# Substitutions in an antibody Fv against a BrnT family toxin

The target was a bacterial BrnT family toxin: MVKTLKIDRIIWDEWNVEHVARHGVVPHEVVEILHGEHVVKESYRERLKVVGETRSGRILAIAIHEDSENEYYVITARDADLGERGDYLREKEGQYEKE

The starting Fv, numbered sequentially along each chain, was: VH: EVQLVQSGAEVKKPGASVKVSCKASGYTFTKSYIHWVRQAPGQGLEWMGRINASSGNTNYAQKFQGRVTMTRDTSISTAYMELSRLRSDDTAVYYCARNQLRYWGQGTLVTVSS VL: QSVLTQPPSVSEAPRQRVTISCSGSSSFIEDALIHWYQQLPGKAPKLLIYYNKRRPAGVSDRFSGSKSGTSASLAISGLQSEDEADYYCAADDEETDSWVFGGGTKLTVL

Predicted structure:
Amino acid sequence: MVKTLKIDRIIWDEWNVEHVARHGVVPHEVVEILHGEHVVKESYRERLKVVGETRSGRILAIAIHEDSENEYYVITARDADLGERGDYLREKEGQYEKE
Amino acid sequence: EVQLVQSGAEVKKPGASVKVSCKASGYTFTKSYIHWVRQAPGQGLEWMGRINASSGNTNYAQKFQGRVTMTRDTSISTAYMELSRLRSDDTAVYYCARNQLRYWGQGTLVTVSS
Amino acid sequence: QSVLTQPPSVSEAPRQRVTISCSGSSSFIEDALIHWYQQLPGKAPKLLIYYNKRRPAGVSDRFSGSKSGTSASLAISGLQSEDEADYYCAADDEETDSWVFGGGTKLTVL
Repeated sequence: MVKTLKIDRIIWDEWNVEHVARHGVVPHEVVEILHGEHVVKESYRERLKVVGETRSGRILAIAIHEDSENEYYVITARDADLGERGDYLREKEGQYEKE
Repeated sequence: EVQLVQSGAEVKKPGASVKVSCKASGYTFTKSYIHWVRQAPGQGLEWMGRINASSGNTNYAQKFQGRVTMTRDTSISTAYMELSRLRSDDTAVYYCARNQLRYWGQGTLVTVSS
Repeated sequence: QSVLTQPPSVSEAPRQRVTISCSGSSSFIEDALIHWYQQLPGKAPKLLIYYNKRRPAGVSDRFSGSKSGTSASLAISGLQSEDEADYYCAADDEETDSWVFGGGTKLTVL
């Protein structure tokens, strides 16, 4: 289900920058998705999974936690798997059809 | 202000069950998990499990599988932990906690004595 | 299940600095987000540090966290008598889908 997150701050530190870099992801790609069009799903372990598309067309799966109201810590980010990618594209098409 | 207020102390005999409640306020109850952690006298902290307040889905530590049941009632923003077939070594303070163990209740002493 | 190991006790003089270690396998520590709790006698645990080094609002900057190699550390500077407490590290273990606590460290301020 597509949702708009209210985000006042995206929290980066040296650990999570390096952690996402292990998957070839840089912070600006995560920022593009979190502030852009995305699908939000609650996952277990008290995290939100966000799947979205960068301006270059790369589809990522991002795990975040709301650290304080509207401030989110990025736990990890990687290329979306086939299921995540398929779910995102179907939700995106459904959203356009309703407009 | 987030608050987790637990039920009062209990004294039980071996073989009995105990059910501890944890009433939450100051946040949207269904957006967070409730965890249960216990501490025997003079010992460290021991994670027992967690419940997703929205779905009711649970994860239990292996040590407690088969003896612990965690539930919640979303209409009163309350989580419950029930531990069955009590033994004397189940004597402990039982805590509820939320939001990746960031906020803790005051603890509930459960004493199991013959 | 992964294990977090802490020294059973540490001590240091007032106004000095002490560190408390939290050790585990390198594969676990490297990927874990380590949290630290203070437990004063007779009280519930209180979060001091989460996500390795972040401090919640209201926690003094005398408390700091770090992580390197197979170990995470809590440092307490400017030691005060009210810092005498038990300190626990913890992490959410992805492999076992459970939380694990270190055994705890009793801090004495001499």

All structures and outcomes here came from computational prediction, and none were measured in an experiment.

## Trial 1: VH R102→K and VL E94→F

VH R102 formed a salt bridge with target D67, while VL E94 lay against target R45 and paired with its charge. With both replaced, predicted affinity decreased sharply, and the starting design remained the parent sequence.

No reliable binding pose emerged, so there were no new contacts to interpret. Lysine has less reach than arginine and phenylalanine cannot form a salt bridge, so either substitution could have contributed.

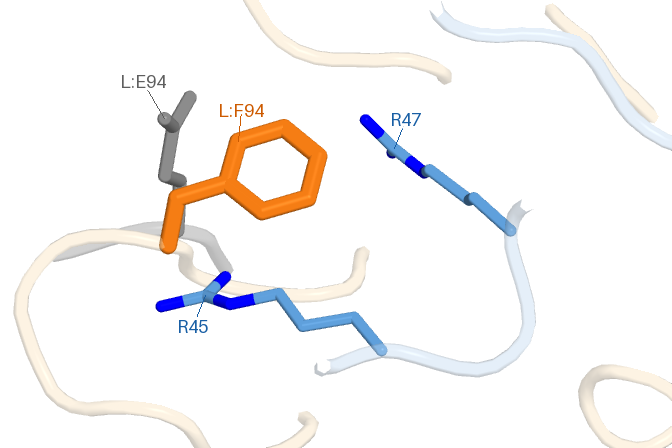
VL E94→F beside target R45 and R47, with the old side chain in gray, the new one in orange and target residues in blue. The close-ups each come from a single predicted structure, whose polar contacts are dashed; the discussion ignores those that don't recur across predictions.

## Trial 2: VL R54→K and VL D92→E

VL R54 bridged to target D67 and touched target Y73, close to the like-charged target R9. VL D92 held target R45 through a salt bridge and a backbone hydrogen bond. The pair was predicted to destabilize the complex and was dropped.

VL K54 still touched target Y73 but lost its salt bridge. VL E92 rested against target R45 and paired with target R47 instead. Both charges were conserved, which suggests that side-chain geometry mattered.

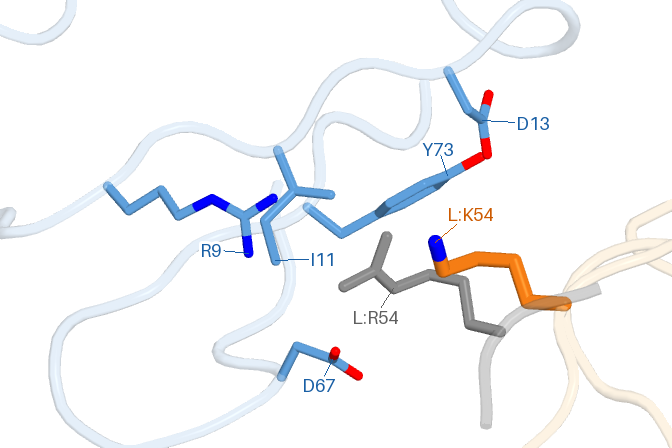
VL R54→K with target R9, I11, D13, D67 and Y73.

## Trial 3: VL A32→S

VL A32, in CDR-L1, had no consistent contact with the target. Serine increased predicted affinity and entered the parent sequence.

It only grazed target W15, but nearby VL E30 gained contact with target R22, and VL L33 with target Y73. VL D92 lost its backbone hydrogen bond to target R45. The benefit may have been indirect, through the positioning of CDR-L1.

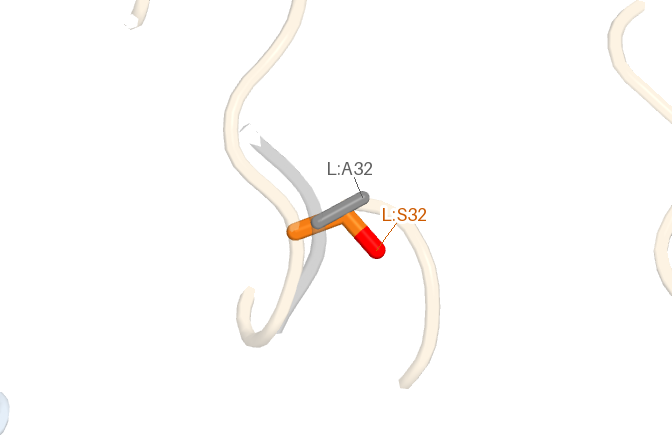
VL A32→S, with no target residue near enough to draw.

## Trial 4: VH R102→N and VL L33→V

VH R102 paired with target D67, and VL L33 nestled against target W15 and Y73. Together, the substitutions were predicted to destabilize the complex severely, and neither was kept.

The Fv could no longer be placed with confidence. Losing the positive charge, shortening the hydrophobic side chain, or both may have been responsible.

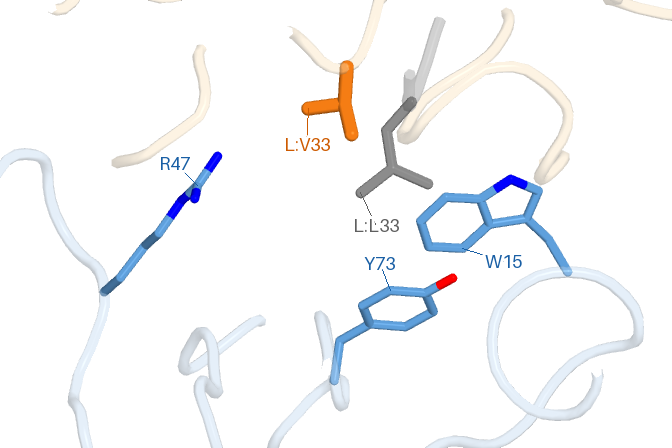
VL L33→V with target W15, R47 and Y73.

## Trial 5: VH S55→D

VH S55, in CDR-H2, made no lasting target contact. Predicted affinity was essentially unchanged with aspartate, and the parent sequence kept serine.

Aspartate found no partner either, probably explaining why the added charge mattered so little.

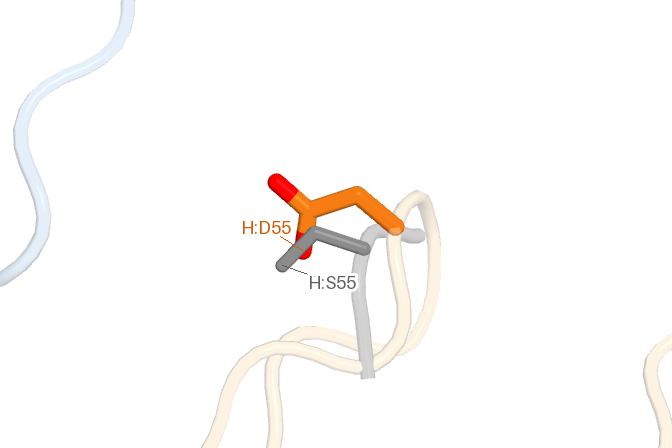
VH S55→D, with no target residue close enough to show.

## Trial 6: VL L33→A and VL Y50→L

VL L33 contacted target W15 and Y73, while the framework residue VL Y50 lay against target D67 and hydrogen-bonded to it. Predicted affinity decreased steeply, so the parent sequence stood.

VL A33 only brushed target W15, and VL L50 scarcely reached target D67. New contacts from VL Y51 to target I75 and VL N52 to target W15 apparently could not compensate. The cost of each substitution could not be separated.

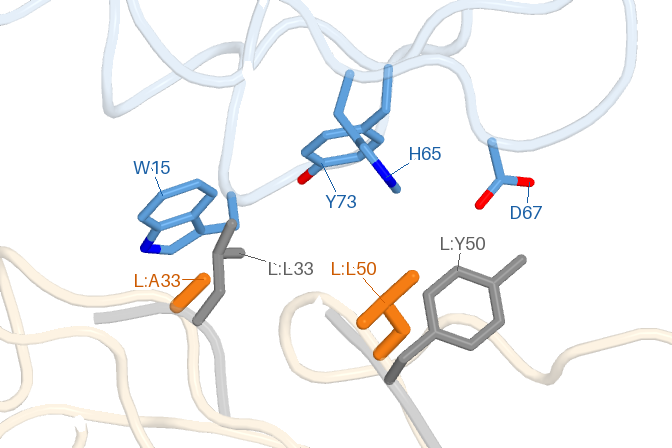
VL L33→A and VL Y50→L with target W15, H65, D67 and Y73.

## Trial 7: VL D93→Q

VL D93, in CDR-L3, made only glancing contact with target R45. Glutamine was predicted to destabilize the complex and was discarded.

It had no stable contact, and the pose shifted. Target E46 lost its contacts with VH Y33 and its hydrogen bond to VH H35, engaging VH R98 and N99 in new ways. The aspartate may have helped orient the Fv through its charge or by shaping its loop.

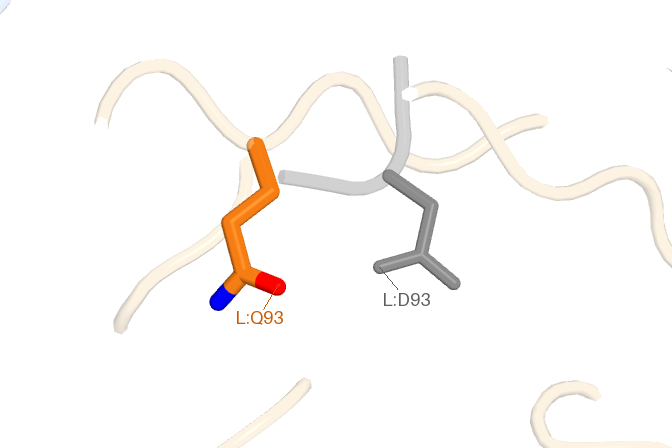
VL D93→Q, with no target residue within drawing range.

## Trial 8: VH Y33→W

VH Y33, in CDR-H1, rested on target Y44 and E46 and made backbone hydrogen bonds along the target's S43–E46 loop. Tryptophan was predicted to stabilize the complex and was carried forward.

It preserved the packing and exchanged those bonds for one to target E42. VH N52 also bonded to target E42 and VH R50 settled against target R45, although VL Y51 lost a hydrogen bond to target H65. The broader ring plausibly fitted this loop better.

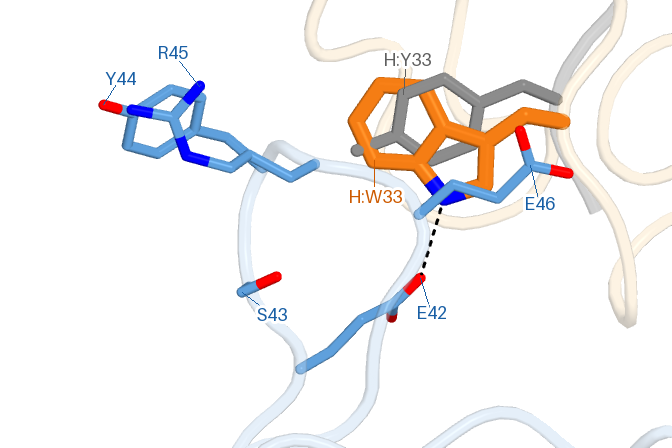
VH Y33→W with target E42, S43, Y44, R45 and E46.

## Trial 9: VL L33→D

VL L33 sat against the aromatic rings of target W15 and Y73. Aspartate caused a large decrease in predicted affinity, and leucine stayed.

VL D33 formed a salt bridge with target R47 in a shifted pose, where VH W33 no longer lay on target Y44. A small, charged side chain was probably a poor match for the aromatic patch.

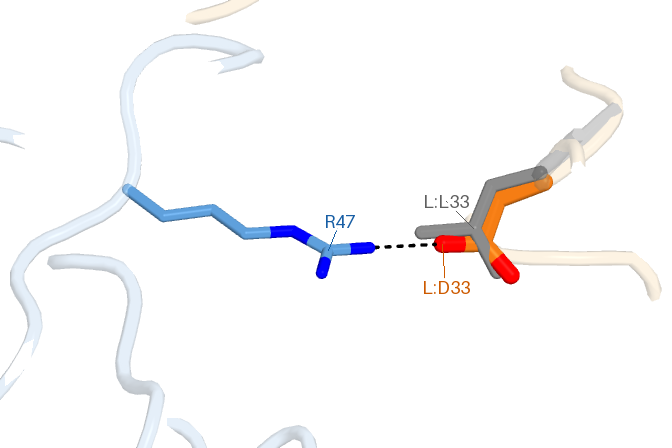
VL L33→D with target R47, the old binder superimposed on the new pose.

## Trial 10: VH W33→D and VH R102→S

VH W33 contacted target E42, Y44 and E46, and VH R102 bridged to target D67. Predicted affinity decreased, leaving the parent sequence as it was.

VH D33 touched target Y44 and R45 and hydrogen-bonded to the loop's backbone, but put a negative charge beside target E46. VH S102 had no steady partner. Repulsion, the missing ring and the lost salt bridge were all plausible costs.

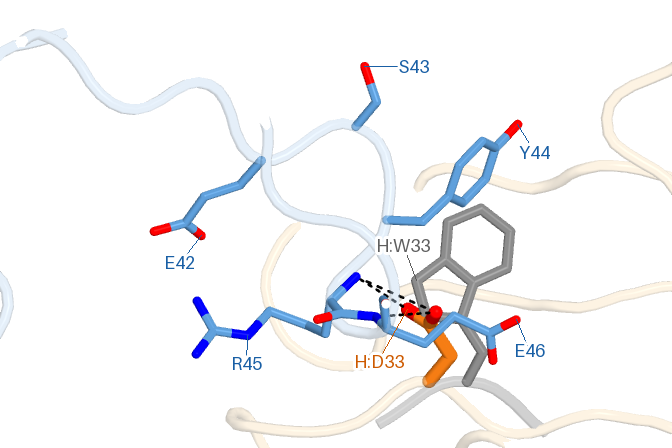
VH W33→D with target E42, S43, Y44, R45 and E46.

## Trial 11: VH N59→M and VH Q100→E

VH N59, in CDR-H2, just skimmed target Y44. VH Q100, in CDR-H3, touched target E46 and H65, with a backbone hydrogen bond to the former. Predicted affinity increased, and both substitutions joined the parent sequence.

VH M59 lay against target Y44 and R45, VH E100 retained the glutamine's contacts, and VH R50 gained a salt bridge with target E46. Methionine's flexible, nonpolar chain may have covered the loop better, but neither substitution was tested alone.

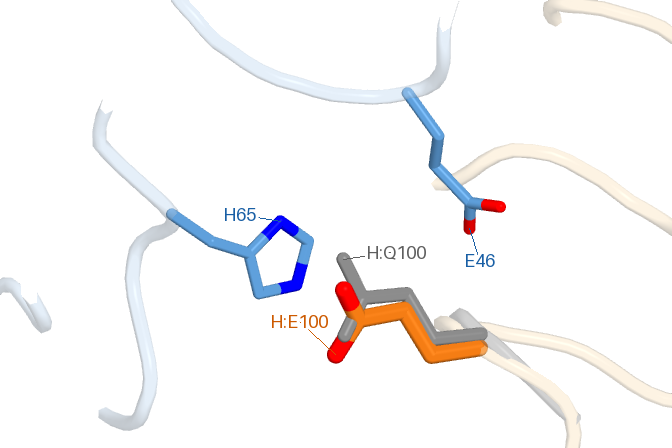
VH Q100→E with target E46 and H65.

## Trial 12: VL E94→L

VL E94, in CDR-L3, leaned on target R45. Leucine was predicted to destabilize the complex greatly and was not adopted.

It kept that contact and added a backbone hydrogen bond. However, VH R50 lost its salt bridge with target E46, and VH M59 came away from target R45. An acid may be preferred beside this arginine, which would also fit the phenylalanine in trial 1.

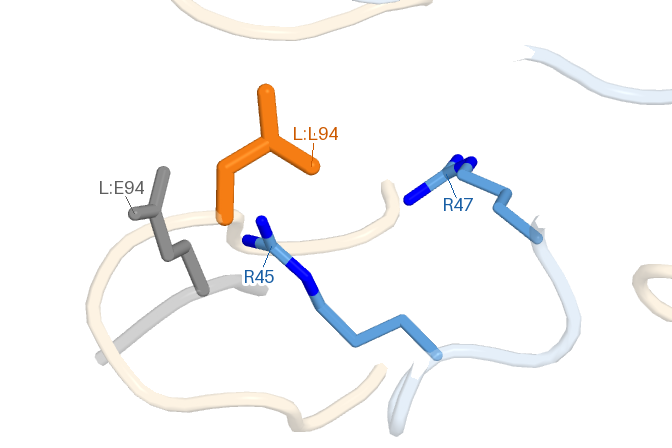
VL E94→L with target R45 and R47.

## Trial 13: VH K31→R and VL L33→M

VH K31 formed a salt bridge with target E66, and VL L33 touched target W15 and Y73. A large decrease in predicted affinity followed, and the pair was set aside.

VH R31 kept the bridge and added a hydrogen bond to target N70. VL M33 retained target Y73 but lost target W15, and VL R54 lost its bridge to target D67. Leucine's branched shape may suit the aromatic patch better, although the arginine could also have contributed.

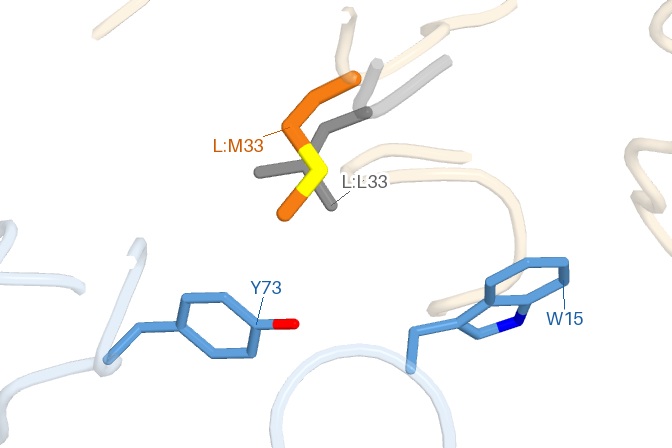
VL L33→M with target W15 and Y73.

## Trial 14: VL Y51→H

VL Y51, in CDR-L2, rested against target Y73. Histidine was predicted to destabilize the complex strongly, so tyrosine remained.

The smaller ring still touched target Y73, but VL Y50 and R54 lost their bonds to target D67, and VH E100 now sat near that like charge. Tyrosine probably supported the arrangement of its neighbors around target D67.

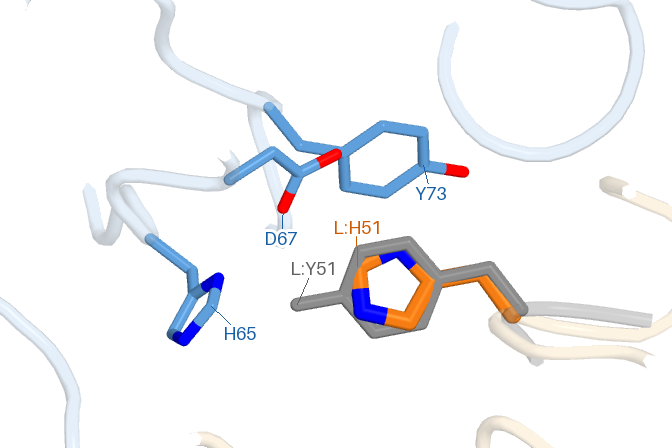
VL Y51→H with target H65, D67 and Y73.

## Trial 15: VH K31→L

VH K31, in CDR-H1, paired with target E66. With leucine, predicted affinity decreased, and the parent sequence was retained.

Leucine made no persistent target contact, so the lost salt bridge was the likeliest cause.

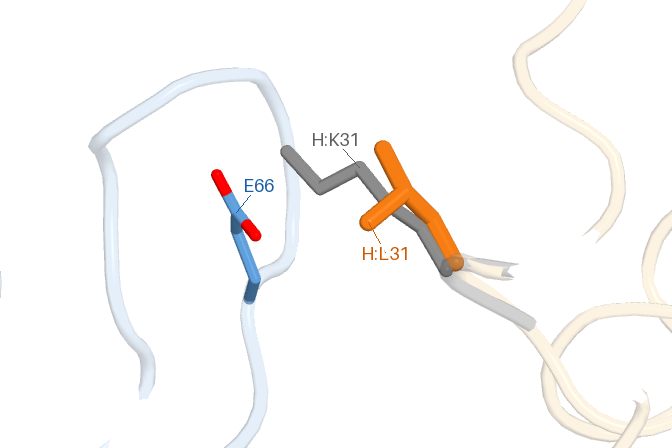
VH K31→L with target E66.

## The design with VH Y33→W, N59→M, Q100→E and VL A32→S

The best design overall was: VH: EVQLVQSGAEVKKPGASVKVSCKASGYTFTKSWIHWVRQAPGQGLEWMGRINASSGNTMYAQKFQGRVTMTRDTSISTAYMELSRLRSDDTAVYYCARNELRYWGQGTLVTVSS VL: QSVLTQPPSVSEAPRQRVTISCSGSSSFIEDSLIHWYQQLPGKAPKLLIYYNKRRPAGVSDRFSGSKSGTSASLAISGLQSEDEADYYCAADDEETDSWVFGGGTKLTVL

Its predicted affinity was far higher than that of the starting design, and its interface was modelled with confidence.

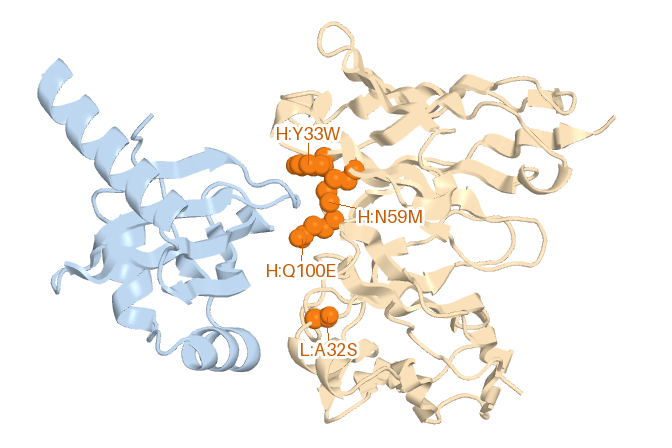
The whole final complex, with the target in pale blue, the binder in pale orange and side chains that differ from the start as orange spheres.

## What this target wants from a binder

Along the target's E42–E46 stretch, the predictions favored broad packing backed by polar contacts. Tryptophan was preferred at VH 33, as was the combination of VH M59 and E100. Around them, VH H35 and R50 held target E46, and VH N52 bonded to target E42. Near target R45, the predictions favored keeping CDR-L3 acidic, particularly at VL D93 and E94.

At target W15 and Y73, they favored leucine at VL 33, serine beside it at VL 32 and tyrosine at VL 51. Every variant that replaced VL L33 had much lower predicted affinity, though only aspartate was tested alone.

The target's acidic E66 and D67 were best served by positive charges and a hydrogen-bond donor: VH K31 for the first, and VH R102, VL R54 and VL Y50 for the second. Those last three were changed only alongside other substitutions, so their individual importance is less certain.

The predictions argued against putting an acid on the aromatic patch, replacing charged contacts with hydrophobic ones, and assuming that a similar side chain can stand in for the original.